The starting design is an antibody Fv that sits along a helix of its target, the bacterial UPF0102 protein BGO01_10970, and reaches onto the neighbouring strands. All the effects described here come from computed structures, judged at the interface, and none has been measured.

Target sequence: MSRRPGTDAEDQAARYLTQLGYTLVTRRFKAQKGEIDLVALDGDTLVFVEVKERLTGFSPEEAVGSRKVSRLISASQEYINKMEEYSRAVRFDVIAIDRDGLRHHIGSIEP

Starting design: VH: QVQLVESGAEVKKPGSSVKVSCKASGGISDRHVFSWVRQAPGRGLEWMGRFILLNGRTNYAQNFPGRVTITADKSTSTVYMELRSLTSDDTAVYYCARGDLLTPETVWGQGTMVTVSS VL: AIRMTQSPSTLSASVGDRVTITCRASQTIFKFLAWYQQKPGKAPKLLIYDASKLASGVPSRFSGSGSGTEFTLTISSLQPDDFATYYCQQDGFSPIRTFGQGTRLEIK

This is the structural model for those sequences.
């Protein structure tokens, strides 16, 4: 069972990033406290990407964001330690996908 | 039909440059990514580089060190590829291709034959 | 750059045959592989993206599979229109795309 976006949404986000010039490094990195949907490089910047699929309903960004942000930051620290990526700038992006399009929110999550 | 129309065939001398144009009949937008691919007679496809409209970034294949420049002119909906310091090994058909940030669809130009001979 | 190696280089087959073409990447590219068809004097045509997804308008007799470093293109029942050269391309792992050397599918 997975609560992550459907395979098609993750594939769309990954393709978007690589078409934009990013290098895709890892998908679905599993950490002790969660999972990072996509890990990519934008030049020398290490980017951790949350993929959100919005077809219906409400997702209060601030409420879900604080708990989900904490887990994402923790998972990213585990990634950095495991891969010894201590010297890169780090950024957290959100890619939101619905029926009508894709929106890329660069640097939208601050640690 | 949406079409990419490339400039006409060219004959060039070694050491010169060539600049091939690629005009998109339906216009260009920030969601588009343009690539250039060449094919020497009887040979396979060789990716040369691309131009990303959204951020203006380029990527170039390593086997053209410093010889390729890809640019875009949004006002004329035209993308250009310039190849410098030509040799006979550069004789090929040069294709432009338009990709998209959001969909897998690709549109290709008809190809431009560039012949480099002394 | 990521090297893409196709096999075989040339394949002879008859209408109705099932054919398989293999593509190997020099390092993992996950599922970011495309297959193209090209006929003489024509631009390439996209068949498969993301290793296994059919491009718009491509007949269902074409299928793709694989991930990581090894990928296949299969034509389940070869038609006369399928005699062409086929290329795989690393398309999404690295901003520097690379093509395989091509496989020429010839009619017997």
């Amino acid at each position: 069972m997975s609560r992550r976006p459907g395979t098609d949404a993750e594939d769309q986000a990954a393709r978007y990033l690589t078409q934009l010039g990013y290098t895709l490094v890892t998908r679905r990195f599993k950490a002790q406290k969660g999972e990072i949907d996509l890990v990519a490089l934008d030049g020398d910047t290490l980017v951790f990407v949350e993929v959100k699929e919005r077809l219906t309903g409400f997702s209060p960004e601030e409420a879900v964001g604080s708990r989900k942000v904490s887990r994402l930051i923790s998972a990213s620290q585990e990634y950095i330690n495991k891969m010894e990526e201590y010297s890169r700038a780090v950024r957290f992006d959100v890619i939101a996908i619905d029926r009508d399009g894709l929106r890329h929110h660069i640097g939208s999550i601050e640690p | 039909q949406v079409q990419l129309v490339e400039s006409g065939a060219e004959v060039k001398k070694p050491g010169s440059s060539v600049k091939v144009s690629c005009k998109a009949s339906g216009g260009i937008s920030d969601r588009h990514v343009f690539s250039w691919v060449r094919q020497a007679p009887g040979r396979g496809l060789e990716w040369m580089g691309r131009f990303i409209l959204l951020n203006g970034r380029t990527n170039y294949a390593q086997n053209f060190p410093g010889r390729v420049t890809i640019t875009a002119d949004k006002s004329t909906s035209t993308v250009y590829m310039e190849l410098r310091s030509l040799t006979s090994d550069d004789t090929a058909v040069y294709y432009c291709a338009r990709g998209d940030l959001l969909t897998p669809e690709t549109v290709w130009g008809q190809g431009t034959m560039v012949t480099v001979s002394s | 750059a990521i090297r893409m190696t196709q096999s075989p280089s040339t394949l002879s087959a008859s209408v109705g045959d099932r054919v398989t073409i293999t593509c190997r990447a020099s390092q993992t590219i996950f599922k970011f592989l495309a297959w193209y068809q090209q006929k003489p004097g024509k631009a390439p045509k996209l068949l498969i993206y993301d290793a296994s997804k059919l491009a718009s308008g491509v007949p269902s007799r074409f299928s793709g599979s694989g991930s990581g470093t090894e990928f296949t293109l299969t034509i389940s029942s070869l038609q006369p229109d399928d005699f062409a050269t086929y290329y795989c391309q690393q398309d999404g792992f690295s901003p520097i795309r690379t093509f395989g050397q091509g496989t020429r599918l010839e009619i017997k």

Residues are numbered sequentially along each chain, without an antibody numbering scheme. Heavy-chain Ile52, Leu54 and Leu101 gather around target Leu20 at the end of the helix, while heavy-chain Arg57 forms a salt bridge with target Asp42. Further along the helix, light-chain Asp50 and Lys53 pair with target Arg15 and Asp8. Light-chain Phe32 rests against target Ala14 and Leu24, and light-chain Arg97 hydrogen-bonds to target Gln19. Each variant is made from, and compared with, the working design, meaning the best one so far.

After heavy-chain Asp100Glu, predicted binding is essentially unchanged. This CDR-H3 residue hydrogen-bonds to target Gln19 through its backbone, and glutamate does the same. A backbone contact can plausibly tolerate a slightly longer side chain of the same charge. Nearby contacts shift without net benefit, and Asp100 stays.

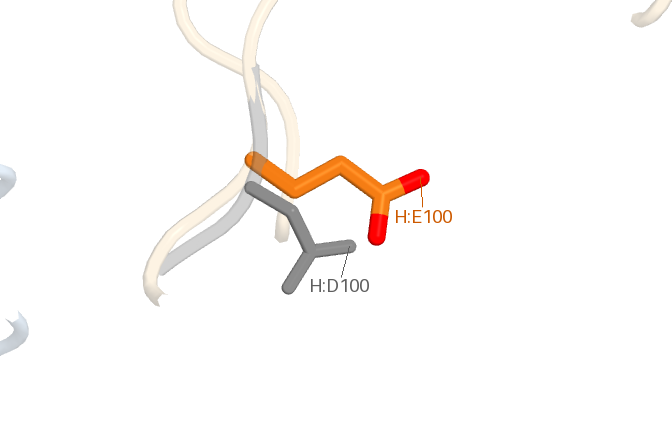
Heavy-chain Asp100Glu, with the old side chain in gray and the new one in orange; target residues, blue in these close-ups, are too distant to be drawn here. Here and below, any dashes link polar atoms that lie close in one sampled model; the text goes by what most predictions agree on, which may be fewer bonds.

The variant with heavy-chain Leu54His and Leu101Tyr is predicted to underperform the working design by a wide margin. Both leucines touch target Leu20, and Leu101 also meets target Tyr16 and Gln19. The variant cannot be placed reliably on the target, so its contacts are unknown. Larger, more polar rings may fit this hydrophobic patch poorly, but either mutation could be responsible. Both are dropped.

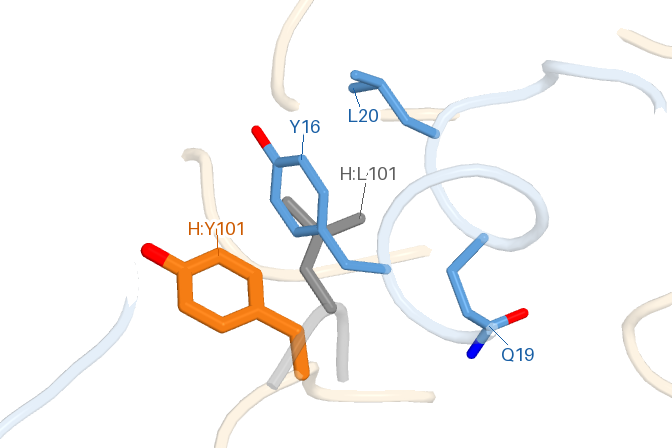
Heavy-chain Leu101Tyr beside target Tyr16, Gln19 and Leu20, with the variant laid onto the earlier design's pose.

With heavy-chain Leu54Trp and light-chain Phe32Tyr, the complex is expected to form much less readily. Again no trustworthy binding arrangement emerges. Tryptophan adds considerable bulk beside target Leu20, and tyrosine brings a hydroxyl toward the nonpolar target Ala14 and Leu24. Either could be disruptive, and neither is kept.

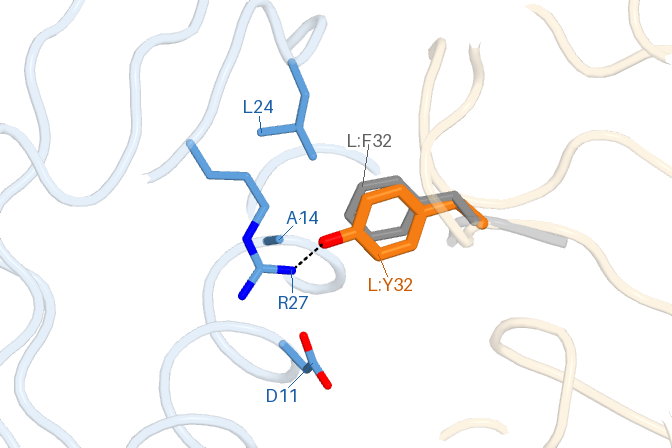
Light-chain Phe32Tyr with target Asp11, Ala14, Leu24 and Arg27.

For light-chain Tyr49Phe, the computed result is parity with the working design. This framework tyrosine lies against target Arg15, whereas phenylalanine only grazes it. The hydroxyl apparently contributes little, but removing it gains nothing, so tyrosine remains.

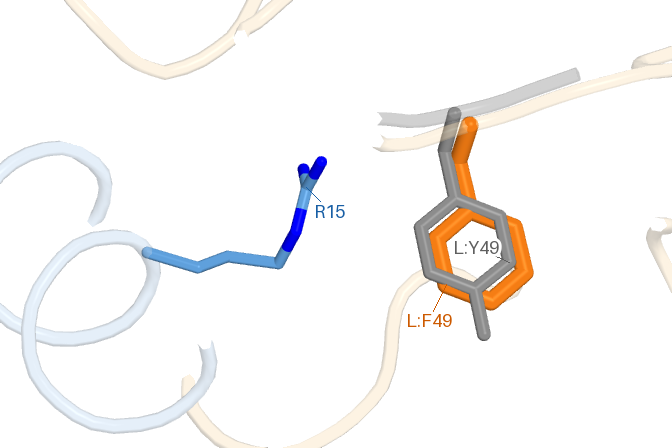
Light-chain Tyr49Phe next to target Arg15.

Predicted binding falls sharply after heavy-chain Pro104Leu and light-chain Gly92Asp. The proline only brushes target Arg15, while the glycine's backbone hydrogen-bonds to target Thr18. The variant's position on the target is too uncertain to read. Proline restricts a backbone and glycine permits unusual turns, so either replacement might reshape its CDR3 loop. Both original residues stay.

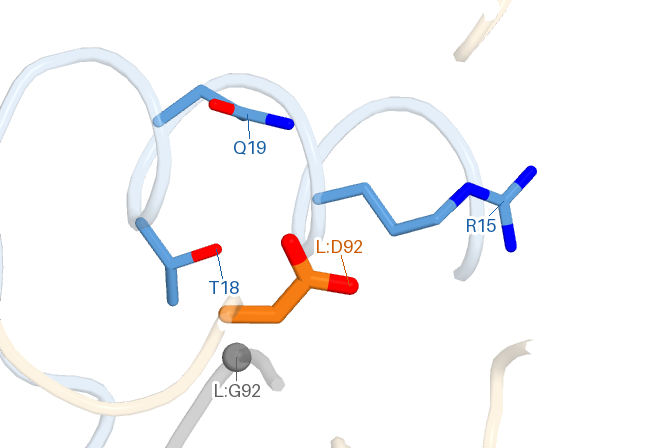
Light-chain Gly92Asp with target Arg15, Thr18 and Gln19.

Heavy-chain Leu102Tyr outperforms the working design in the prediction. The leucine, in CDR-H3, hardly reaches target Tyr16 and the target's own Leu102, but tyrosine settles against both. Its longer, flatter side chain probably covers hydrophobic surface that leucine leaves open. Because this mutation comes alone, the gain can be assigned to it, and it joins the working design.

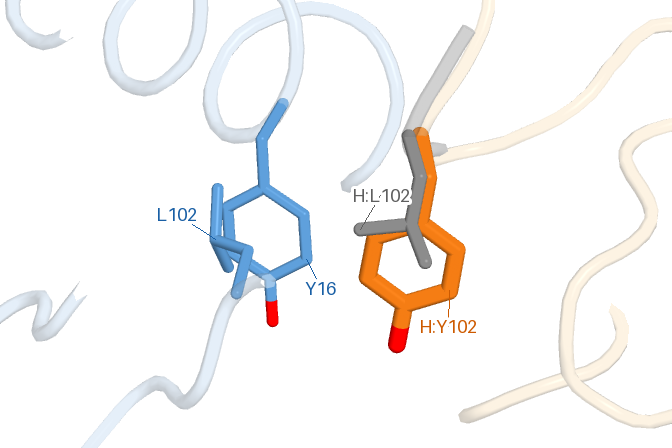
Heavy-chain Leu102Tyr against target Tyr16 and Leu102.

If the binder takes heavy-chain Leu101Phe and light-chain Tyr49His, the modelled complex forms far less readily. Beforehand, Leu101 nestles among target Tyr16, Gln19 and Leu20, and Tyr49 lightly touches target Arg15. Afterwards there is no dependable pose, and the pair is discarded. Both aromatic replacements at heavy-chain 101 have now accompanied this outcome, suggesting limited room there, although each came with another mutation.

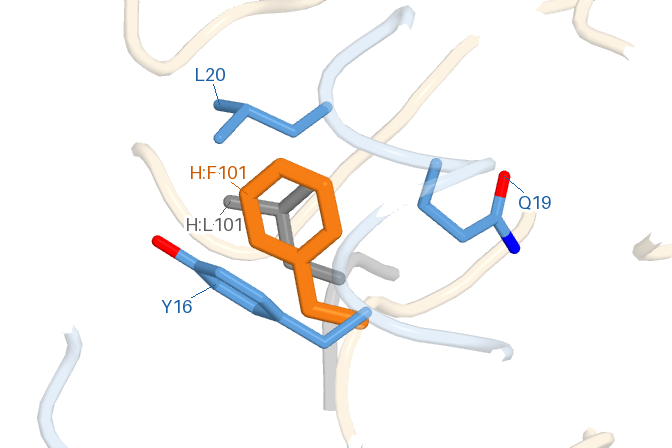
Heavy-chain Leu101Phe among target Tyr16, Gln19 and Leu20.

For heavy-chain Thr103Ser with light-chain Phe32Leu, the prediction is a gain over the working design. The threonine has no consistent target contact, while serine just reaches target Arg15. Light-chain Leu32 keeps the contact with target Ala14 but gives up target Leu24. Elsewhere, light-chain Tyr49 closes onto target Arg15, and heavy-chain Asp100 loses its bond to target Gln19. Smaller side chains may let the loops settle differently, though the contacts do not clearly explain the gain. Both mutations are carried forward.

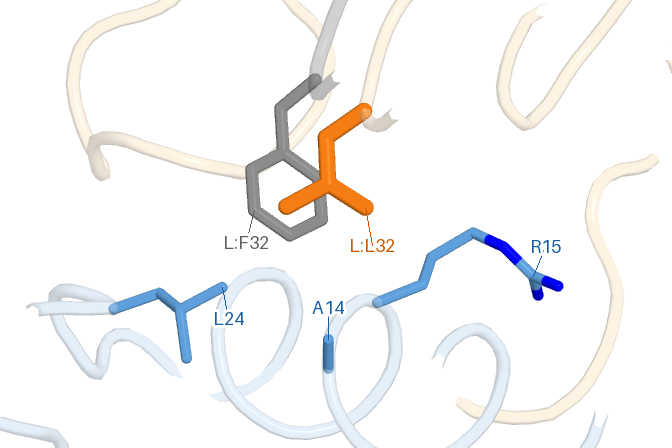
Light-chain Phe32Leu with target Ala14, Arg15 and Leu24.

Binding after light-chain Phe30Arg and Arg97Ser is predicted to be much weaker. In the working design, Phe30 of CDR-L1 lies across target Leu24, Thr26 and Arg27. Arginine there hydrogen-bonds to target Thr26 and the Val25 backbone, but leaves Leu24 and brings a positive charge near Arg27. Serine at light-chain 97 loses the hydrogen bond to target Gln19, and light-chain Leu32 slips off target Ala14. The new polar contacts seem unable to repay these losses, so the pair is set aside.

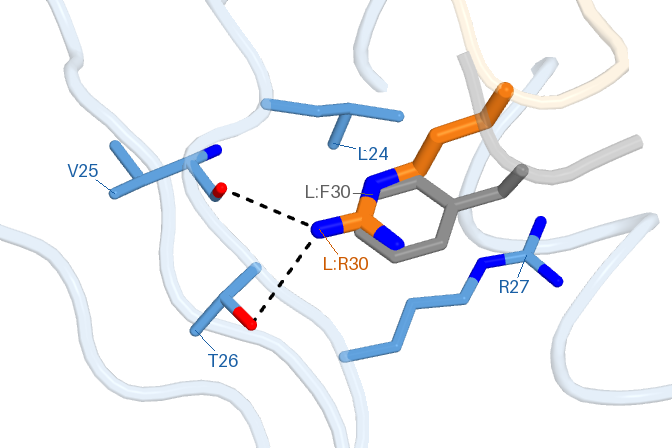
Light-chain Phe30Arg beside target Leu24, Val25, Thr26 and Arg27.

The combination of heavy-chain Gly99Ile and light-chain Arg97Tyr is predicted to outperform the working design. The glycine makes no stable contact, whereas isoleucine edges up to target Gln19. Tyrosine preserves the arginine's hydrogen bond to that glutamine and also presses against it, and light-chain Asp91 gains a backbone bond to target Thr18. Enclosing Gln19 while still offering it a polar partner is a plausible benefit, though the two contributions cannot be separated. Both enter the working design.

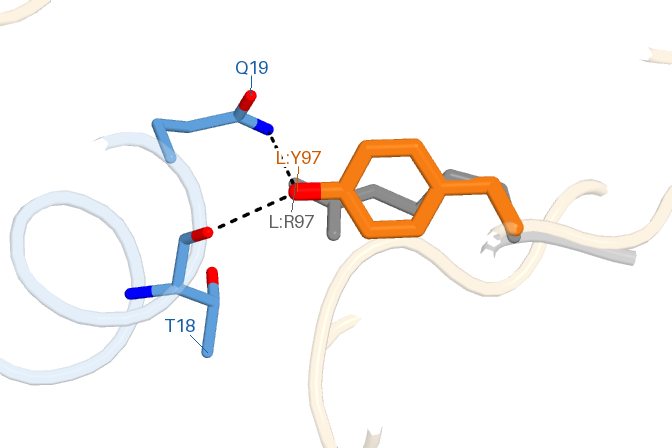
Light-chain Arg97Tyr with target Thr18 and Gln19.

With light-chain Phe30Ile, the complex is expected to form much less readily. Isoleucine retains target Arg27 but loses Leu24 and Thr26, and the salt bridge between light-chain Lys53 and target Asp11 also disappears. This single mutation suggests that being hydrophobic is not enough here: the strand seems to need the reach and flat face of the phenyl ring. Phe30 stays.

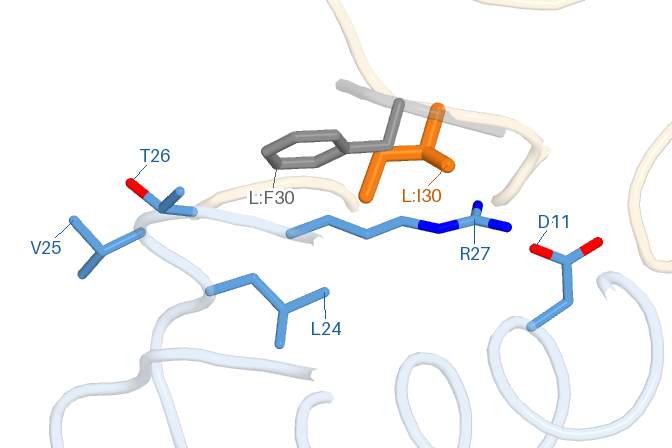
Light-chain Phe30Ile with target Asp11, Leu24, Val25, Thr26 and Arg27.

For heavy-chain Tyr102Phe with light-chain Phe30Leu, the computed result is a large loss. Phenylalanine at heavy-chain 102 still meets target Tyr16 and Leu102, but leucine at light-chain 30 only skims target Leu24 and Arg27. Light-chain contacts with target Asp11, Ala14 and Thr18 vanish too. Given the isoleucine result, position 30 is the likelier cause, although a role for the tyrosine hydroxyl is not excluded. Neither mutation is retained.

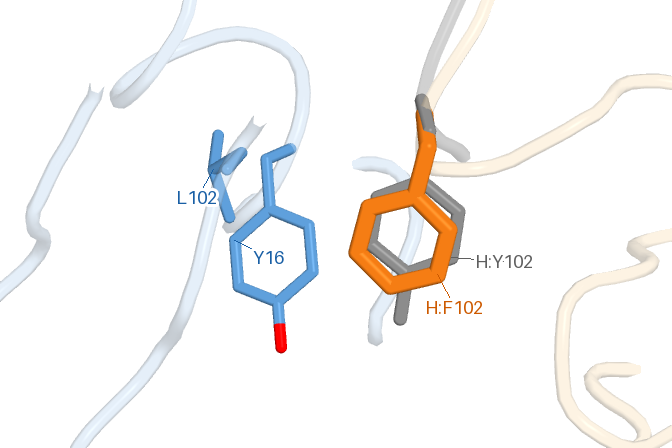
Heavy-chain Tyr102Phe against target Tyr16 and Leu102.

Predicted binding drops steeply after heavy-chain Arg57Tyr and light-chain Tyr97Asn. The first removes the salt bridge to target Asp42, and the second gives up both the hydrogen bond and the packing at target Gln19. Neither newcomer finds a lasting contact, and heavy-chain Asn55 releases the backbone of target Leu20. Asparagine, like serine before it, is probably too short to reach Gln19. The working design stands.

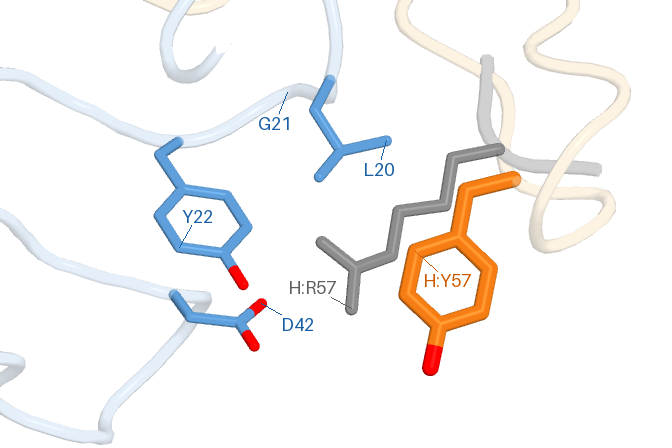
Heavy-chain Arg57Tyr with target Leu20, Gly21, Tyr22 and Asp42.

Light-chain Phe30Tyr together with Asp50Arg underperforms the working design in the prediction. Tyrosine keeps only the contact with target Arg27, so even an aromatic ring does not guarantee the original fit. Asp50, in CDR-L2, pairs with target Arg15 but lies near the like-charged target Asp11. Arginine instead bridges to target Asp8 and rests on Asp11 and Gln12, while light-chain Asp91 takes up Arg15. However, light-chain Lys53 loses contact with both target aspartates, so the reversal appears mainly to exchange partners. Both mutations are left behind.

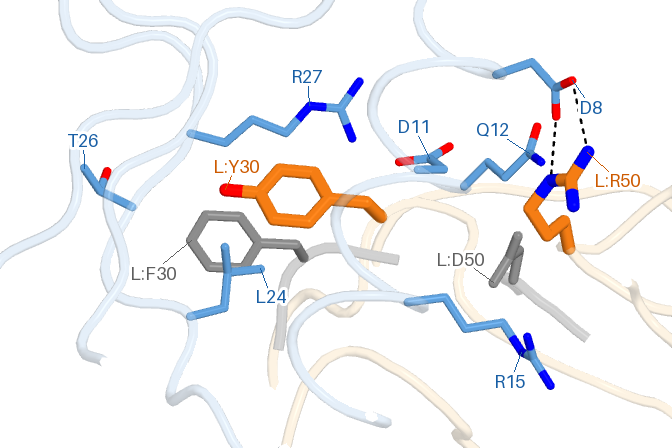
Light-chain Phe30Tyr and Asp50Arg with target Asp8, Asp11, Gln12, Arg15, Leu24, Thr26 and Arg27.

With light-chain Ile29Val and Asp91Ile, the modelled complex forms more readily. Position 29 has no persistent target contact in either form. At position 91, in CDR-L3, isoleucine keeps the backbone bond to target Thr18 and adds packing against Arg15 and Gln19, whose side chains have nonpolar stems. Light-chain Phe30 also gains target Val25, and light-chain Leu32 gains target Thr18. Ile91 offers the more direct explanation, but Val29 may help by adjusting CDR-L1. Both are adopted.

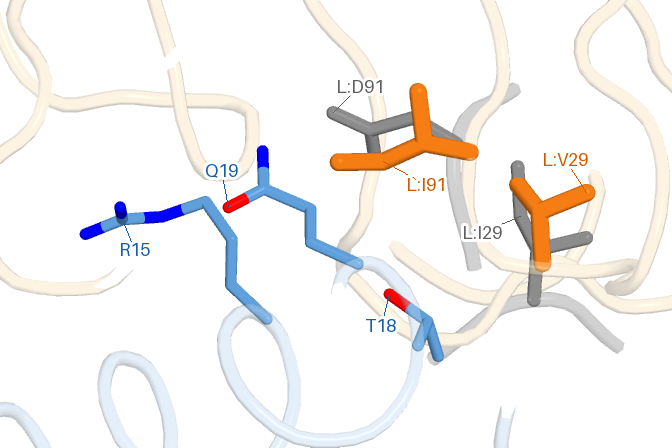
Light-chain Asp91Ile and Ile29Val with target Arg15, Thr18 and Gln19.

For light-chain Lys31Thr with Phe93Gly, predicted binding is about level with the working design. Threonine trades the lysine's salt bridge to target Asp11 for hydrogen bonds to Asp11 and Arg27. Phe93 by now has no steady contact, and glycine merely brushes target Thr23. Light-chain Tyr97 gains a bond to the target Thr18 backbone, while light-chain Leu32 leaves Thr18 and light-chain Ser94 lets go of target Tyr22. These changes seem to cancel, and the pair is not kept.

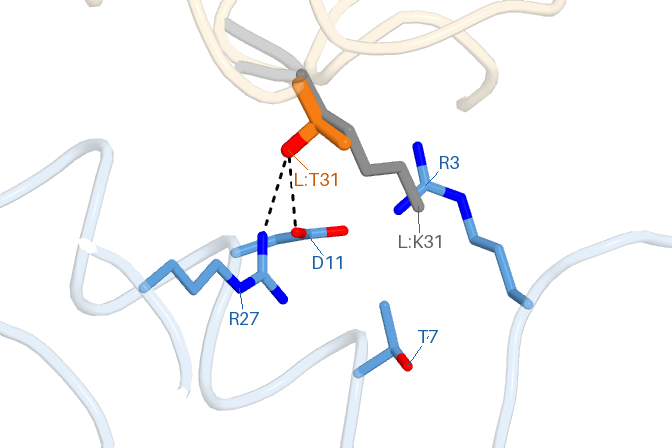
Light-chain Lys31Thr with target Arg3, Thr7, Asp11 and Arg27.

The best design overall therefore carries heavy-chain Gly99Ile, Leu102Tyr and Thr103Ser, with light-chain Ile29Val, Phe32Leu, Asp91Ile and Arg97Tyr. It is predicted to bind far better than the starting design, and its interface is modelled with confidence.

Final design: VH: QVQLVESGAEVKKPGSSVKVSCKASGGISDRHVFSWVRQAPGRGLEWMGRFILLNGRTNYAQNFPGRVTITADKSTSTVYMELRSLTSDDTAVYYCARIDLYSPETVWGQGTMVTVSS VL: AIRMTQSPSTLSASVGDRVTITCRASQTVFKLLAWYQQKPGKAPKLLIYDASKLASGVPSRFSGSGSGTEFTLTISSLQPDDFATYYCQQIGFSPIYTFGQGTRLEIK

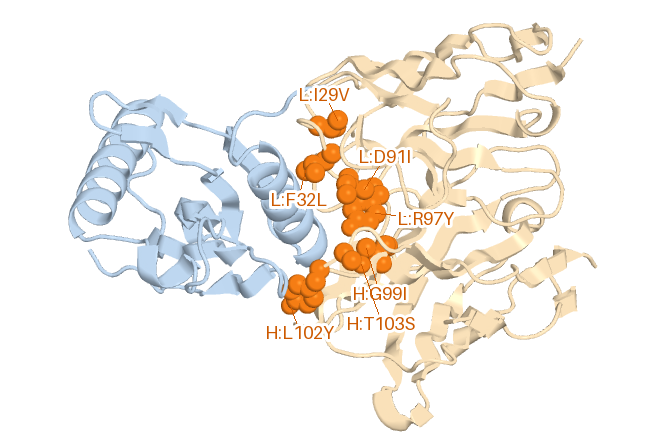
The whole final complex, with the target in pale blue, the binder in pale orange and the side chains that differ from the start as orange spheres.

The predictions favor a binder that covers the target's helix with closely fitted, mostly hydrophobic side chains. Heavy-chain Ile52, Leu54 and Leu101 cover target Leu20, and an aromatic ring at heavy-chain 102 reaches target Tyr16 and Leu102. Isoleucines at heavy-chain 99 and light-chain 91 flank target Gln19, with leucine at light-chain 32 against target Ala14, Arg15 and Thr18. Tyrosine is the preferred residue tried at light-chain 97, although its Gln19 contact does not persist in the final model. On the adjoining strand, light-chain 30 does best as phenylalanine. Complementary charges surround this core: heavy-chain Arg57 for target Asp42, light-chain Asp50 for target Arg15, and light-chain Lys31 and Lys53 for target Asp11 and Asp8, with some latitude at position 31.

The clearest thing the predictions disfavor is replacing light-chain Phe30. On the weaker evidence of paired mutations, they also argue against rings at heavy-chain 54 and 101, short polar residues at light-chain 97, removing the charge at heavy-chain 57 or reversing it at light-chain 50, and disturbing heavy-chain Pro104 or light-chain Gly92.